Remodelling an antibody interface on an L7Ae-like protein

The antibody Fv covered a largely helical surface of the ribosomal protein L7Ae-like protein from Bacillales, where exposed hydrophobic side chains lay among charged ones, beside a stretch of loop. All structures and binding effects here were computed, and experiments would be needed to confirm them.

Target: MSYEKVKQAKHLSIGLKQTLKAIEQNLAQEIIIAKDADKRLTSKVIQFGAEKNLIVTYVDSMKQLGKASGIEVGAAAVAILKD

Starting antibody: VH: QVQLQESGPGLVKPSETLSLTCTVSGGSISGSDSDWGWIRQPPGKGLEWIGSIIIARLTFYNPSLKSRVTISVDTSKNQFSLKMNSMTAADTAVYYCARYKDPDGPYSNNLLDTAIEYWGQGTLVTVSS VL: QSALTQPPSVSGAPGQRVAISCTGSSATIGDGNGVHWYQQLPRTAPKLLIYGNSKRASGVPDRFSGSQSGTSASLVITGLQPEDEADYFCQSVDTSLNQIVFGTGTKVTVL

Numbering is sequential along each chain. Antibody residues are labelled heavy-chain or light-chain, and unlabelled residues are the target's. Each variant was built on the best design so far, the parent.

Against the starting parent, heavy-chain L58R with P106F was predicted to make a far poorer binder. Heavy-chain Leu58 in CDR-H2 had rested against Leu20, Lys44 and Phe48, while the heavy-chain Pro106 backbone in CDR-H3 hydrogen-bonded to Gln18. The variant could not be placed reliably, although burying a charge at a largely nonpolar contact was a plausible cost.

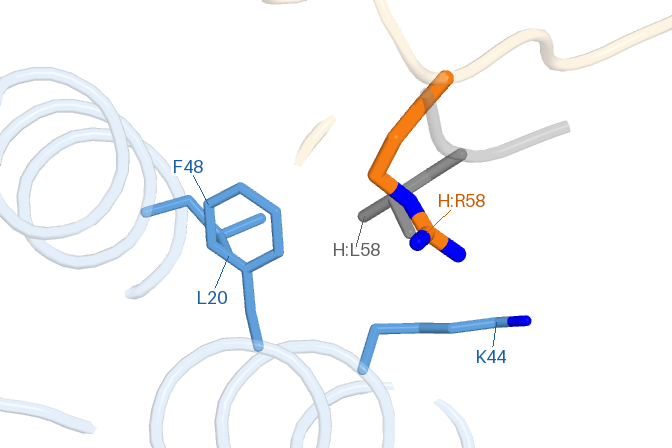
Heavy-chain L58R beside Leu20, Lys44 and Phe48, with the old side chain gray, the new one orange and target residues blue. Each close-up shows one of several predicted models, with close polar atoms joined by dashes; a bond that most other predictions lack is treated as absent in the text.

With heavy-chain D33E, L58W and N109F, predicted recognition was far poorer than the parent's. Heavy-chain Asp33 had been peripheral, but heavy-chain Asn109 had nestled against Met62, Ala75 and Ala76, hydrogen-bonding to the Gly74 and Ala76 backbone. No dependable model emerged, and either aromatic replacement may have been too bulky.

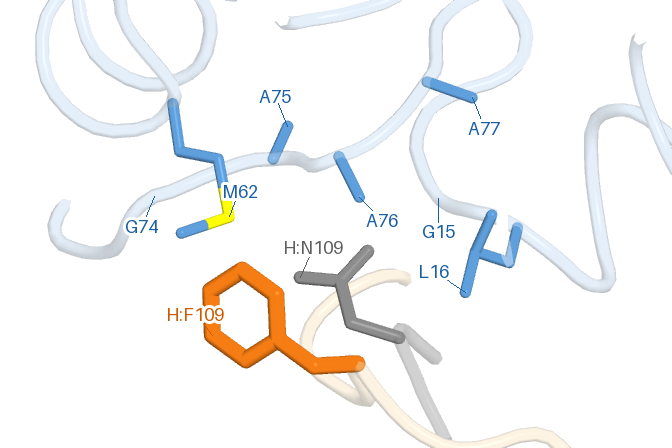
Heavy-chain N109F with Leu16, Met62 and the Gly74 to Ala77 stretch.

Heavy-chain S32T with light-chain T95S was classed as affinity-enhancing in the prediction and became the parent. In CDR-H1, serine had only grazed the target, whereas threonine lay against Glu24 and Gln25 and hydrogen-bonded to the latter. Light-chain Ser95 kept the backbone hydrogen bond to Arg40, so the threonine's extra methyl was the likelier contributor.

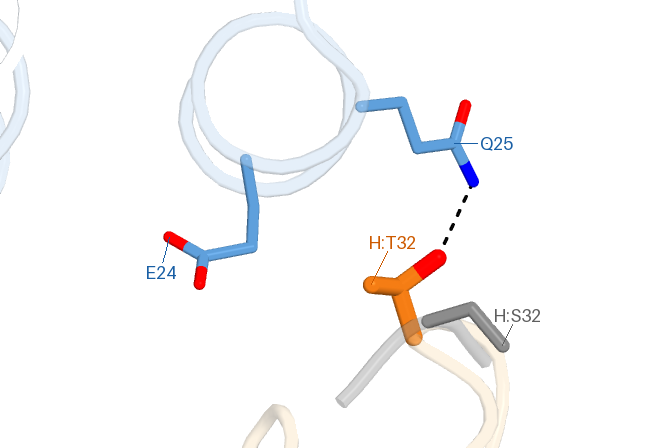
Heavy-chain S32T beside Glu24 and Gln25.

Heavy-chain P106F with N109D was predicted to weaken the binder. The phenylalanine merely brushed Gln18. The aspartate retained contact with Met62 but lost the hydrogen bonds to the target backbone, perhaps because a carboxylate cannot donate them as an amide can.

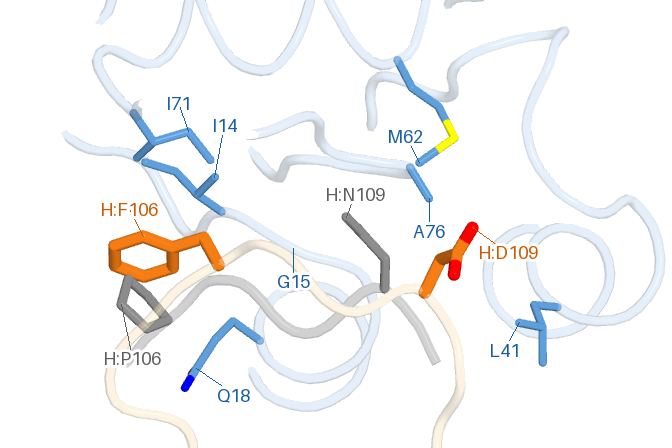
Heavy-chain N109D and P106F with Ile14, Gln18, Met62 and Ala76.

In the heavy-chain L58E, L111A variant, modelled recognition fell sharply, and no trustworthy complex was obtained. Heavy-chain Leu111 had sat among Leu16, Lys17, Leu20 and Leu41. Alanine would probably leave a cavity there, while the glutamate would bring charge up against Phe48.

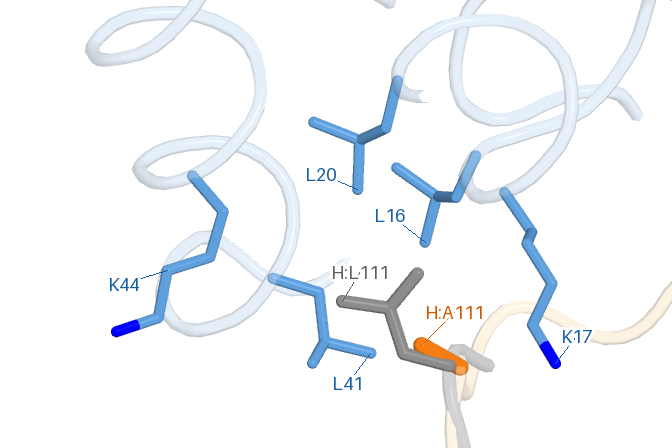
Heavy-chain L111A, overlaid on the parent's pose, with Leu16, Lys17, Leu20 and Leu41.

Heavy-chain D102E with light-chain N98L was predicted to enhance affinity, and both were carried forward. The aspartate had made no lasting contact, but the longer glutamate formed a salt bridge with Lys17. In CDR-L3, leucine settled against Arg40 and Leu41, which asparagine had only skimmed. Either could have supplied the gain.

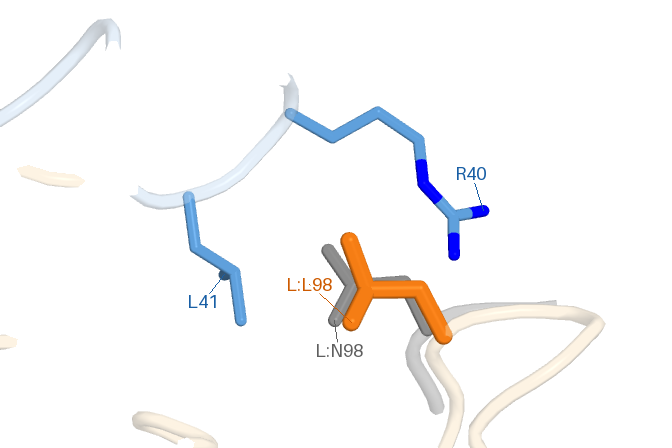
Light-chain N98L beside Arg40 and Leu41.

Heavy-chain P106A with T114P left predicted binding about unchanged, and the parent stayed. The alanine backbone hydrogen-bonded to Gln18, where proline had by now only grazed Ile14. Heavy-chain position 114 made no steady contact with either side chain.

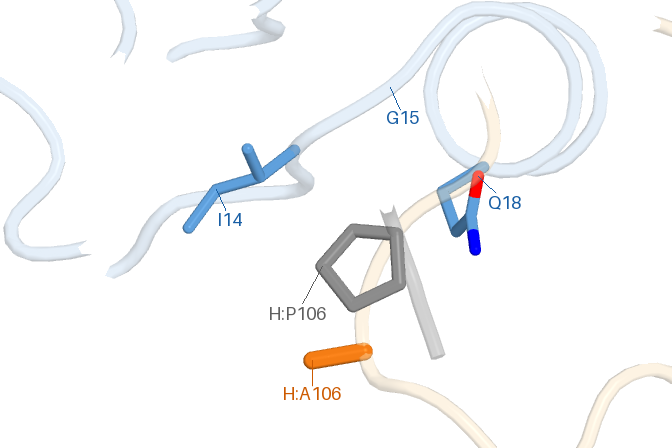
Heavy-chain P106A with Ile14, Gly15 and Gln18.

With heavy-chain D35L and N109K, recognition was predicted to be far poorer, and the complex could not be modelled with confidence. Leucine could not preserve the salt bridge from heavy-chain Asp35 to Lys17, and lysine was probably too long for the asparagine's niche.

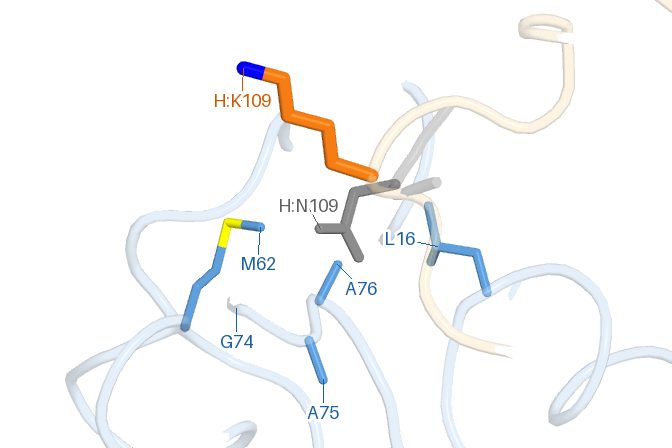
Heavy-chain N109K with Leu16, Met62, Gly74, Ala75 and Ala76.

Heavy-chain T32S with light-chain S95T and L98D was computed to reduce affinity. The serine kept the Gln25 hydrogen bond but lost contact with Lys21 and Glu24, while the threonine's backbone still bonded to Arg40. The aspartate hardly engaged Arg40 or Leu41, suggesting that opposite charge was no substitute for leucine's nonpolar surface.

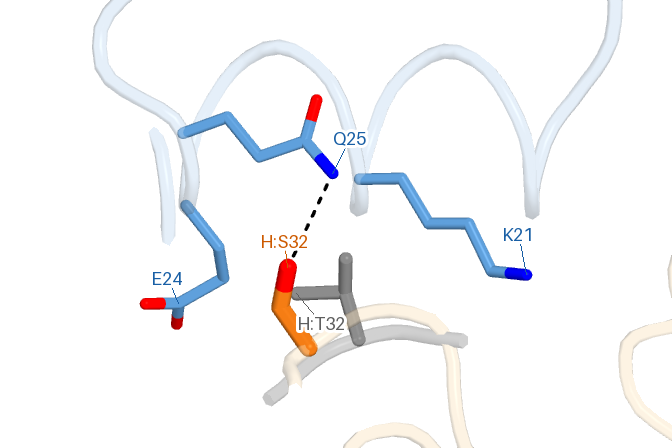
Heavy-chain T32S with Lys21, Glu24 and Gln25.

Heavy-chain L111D with light-chain S95A was predicted to give a much poorer binder. The alanine preserved the backbone bond to Arg40, but the aspartate scarcely reached Leu16, Lys17 or Leu20. The likely cost was placing a short, charged group in a hydrophobic patch.

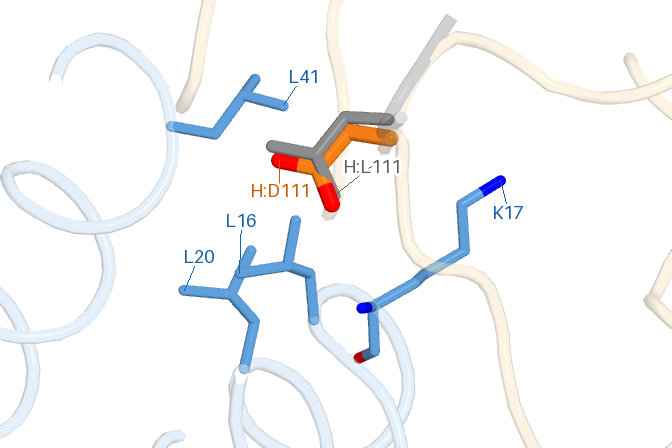
Heavy-chain L111D with Leu16, Lys17, Leu20 and Leu41.

In the heavy-chain R57Y, N109R, N110A variant, predicted recognition was poorer. Tyrosine kept the Phe48 contact but exchanged salt bridges with Glu24 and Glu51 for a hydrogen bond to Glu51. The new arginine gave up the asparagine's hold on Met62 and the loop backbone, and alanine removed light contacts with Leu16 and Leu41.

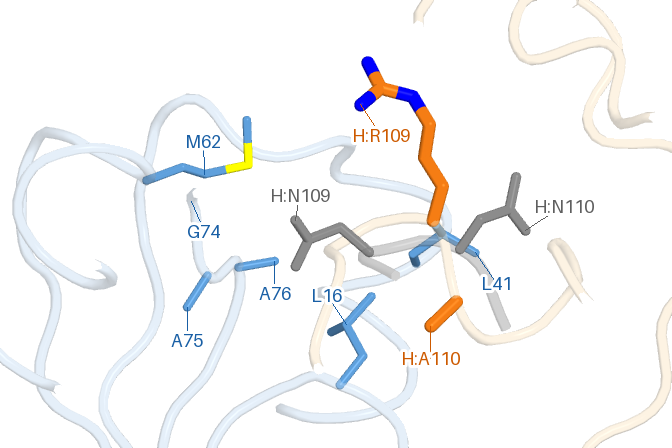
Heavy-chain N109R and N110A with Leu16, Leu41, Met62 and Gly74 to Ala76.

Heavy-chain D33Q, P106H and N109F together were affinity-reducing in the prediction. Glutamine lost a salt bridge that heavy-chain Asp33 made with Lys21 in this parent, and histidine only brushed Gln18. Phenylalanine lay against Met62, Gly74 and Ala75 without hydrogen bonds, so filling that space was apparently not enough.

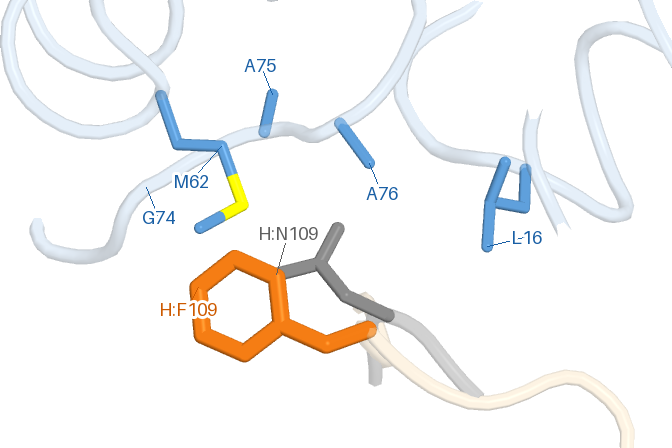
Heavy-chain N109F with Leu16, Met62 and Gly74 to Ala76.

Heavy-chain L58R with light-chain S96N was predicted to leave a far poorer binder. The asparagine maintained the backbone bond to Arg40. The arginine kept Phe48 and gained a salt bridge with Glu51, but lost Lys44. These contacts hardly explained so large a drop, though it echoed the earlier variants lacking this leucine.

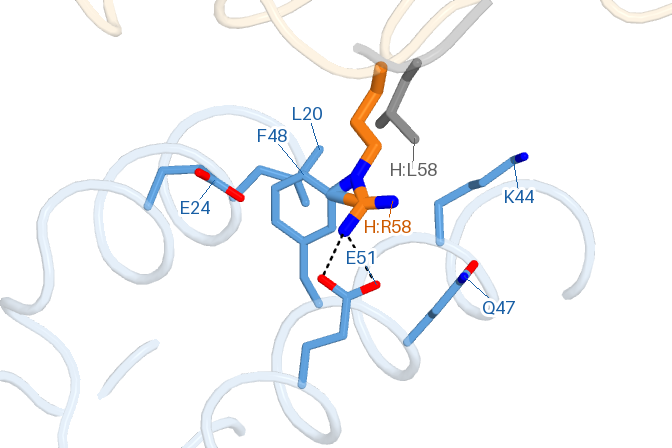
Heavy-chain L58R with Lys44, Phe48 and Glu51.

With heavy-chain P103I and Y107F and light-chain L98K, modelled recognition was much worse. Isoleucine gained contact with Lys17, while phenylalanine met Ile14 instead of the tyrosine's Ile71 and Val73. The lysine paired with Asp38 but sat near Arg40, and the neighbouring light-chain backbone bonds to that arginine disappeared, possibly through charge repulsion.

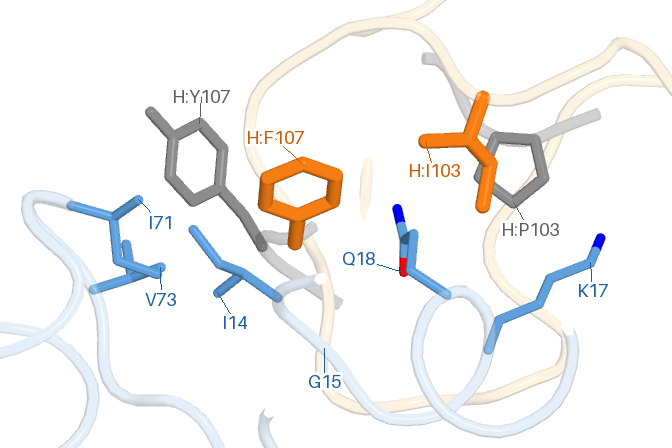
Heavy-chain Y107F and P103I with Ile14, Lys17, Ile71 and Val73.

Heavy-chain T32L, P106A and I116V were predicted to enhance affinity, and this variant became the parent. Leucine gave up the Gln25 hydrogen bond but spread across Lys21, Glu24 and Gln25, whose aliphatic stems can cradle a nonpolar group. Alanine touched Gln18, and valine made no steady contact. As P106A had appeared in a neutral variant, leucine was the likeliest contributor, though it was never tested alone.

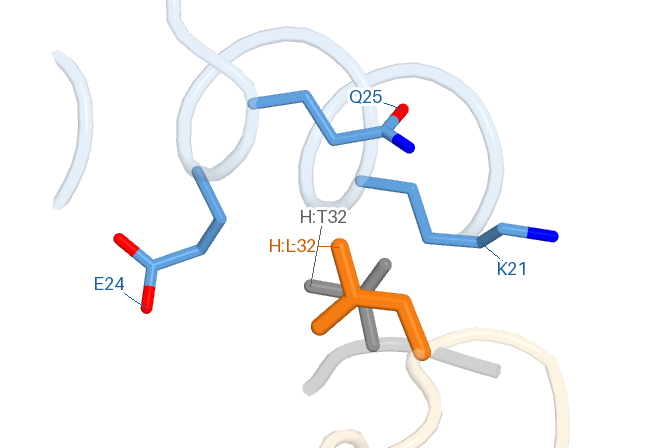
Heavy-chain T32L with Lys21, Glu24 and Gln25.

Heavy-chain S108A with L111F left the binder essentially unchanged in the prediction and was not kept. The alanine made a main-chain hydrogen bond with Leu16, which serine had only grazed in this parent. Phenylalanine met the same residues as leucine, suggesting that this patch accepted a larger hydrophobe without rewarding it.

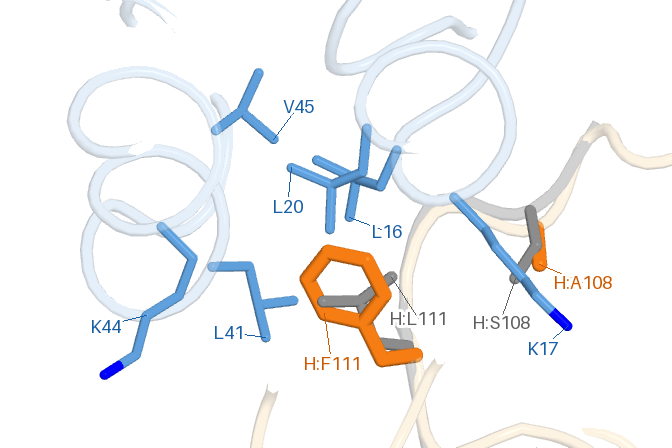
Heavy-chain L111F and S108A with Leu16, Lys17, Leu20 and Leu41.

In the heavy-chain S34Y, I55V variant, predicted recognition roughly equalled the parent's, and the parent was retained. Tyrosine, like serine, only skimmed Lys17. Valine preserved the isoleucine's Phe48 contact and added one with Lys17, to no evident benefit.

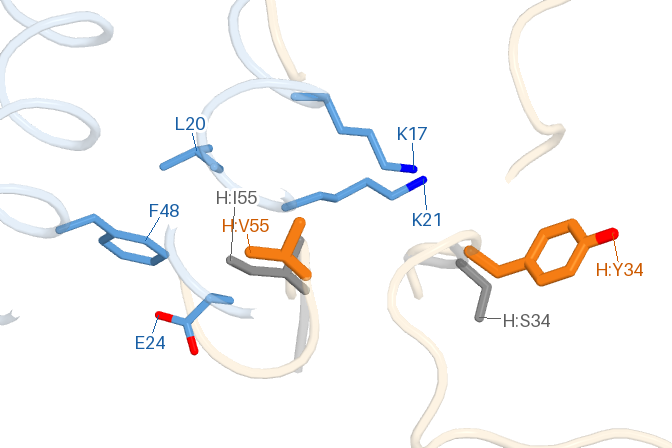
Heavy-chain I55V and S34Y with Lys17 and Phe48.

Heavy-chain S34Y with light-chain G34S was computed to be affinity-neutral and was not adopted. Neither new side chain engaged the target steadily, and neither old one had done much there.

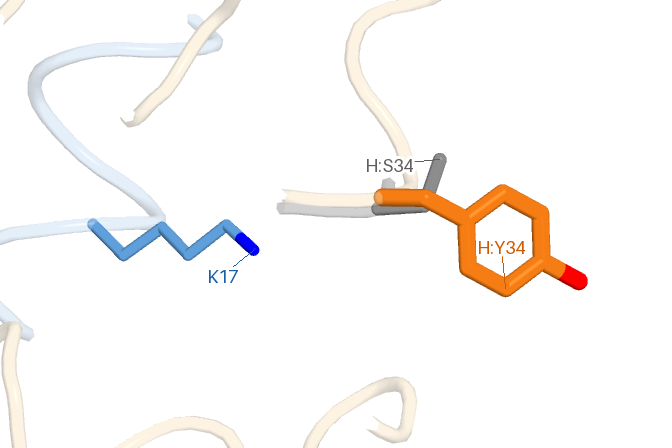
Heavy-chain S34Y near Lys17.

The best design overall carried heavy-chain S32L, D102E, P106A and I116V with light-chain T95S and N98L. It was predicted to bind far better than the starting antibody, with moderate confidence in the modelled interface.

Final antibody: VH: QVQLQESGPGLVKPSETLSLTCTVSGGSISGLDSDWGWIRQPPGKGLEWIGSIIIARLTFYNPSLKSRVTISVDTSKNQFSLKMNSMTAADTAVYYCARYKEPDGAYSNNLLDTAVEYWGQGTLVTVSS VL: QSALTQPPSVSGAPGQRVAISCTGSSATIGDGNGVHWYQQLPRTAPKLLIYGNSKRASGVPDRFSGSQSGTSASLVITGLQPEDEADYFCQSVDSSLLQIVFGTGTKVTVL

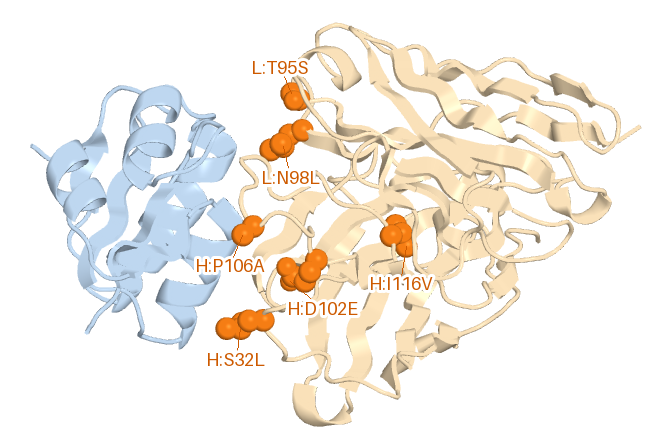
The final complex, with the target pale blue, the antibody pale orange and side chains differing from the start as orange spheres.

The predictions favored a hydrophobic centre, with leucine or phenylalanine at heavy-chain 111 against Leu16, Leu20 and Leu41, leucine at heavy-chain 58 beside Lys44, and a branched aliphatic residue at heavy-chain 55 against Phe48. They also favored heavy-chain Asn109, whose small amide suited the Gly74 and Ala76 backbone. Every variant replacing heavy-chain Leu58 or Asn109 fared worse, although always alongside other replacements.

Around that centre, the preferred design had heavy-chain Asp35 and Glu102 facing Lys17, heavy-chain Arg57 facing Glu24 and Glu51, and heavy-chain Tyr107 against Ile14 and Ile71. Light-chain positions 95 and 96 held Arg40 through their backbones. The predicted gains accompanied added reach or nonpolar surface at the rim, notably leucines at heavy-chain 32 and light-chain 98. The models argued against charge at heavy-chain 58 or 111 or light-chain 98, against shrinking heavy-chain 111, and against bulk or charge at heavy-chain 109.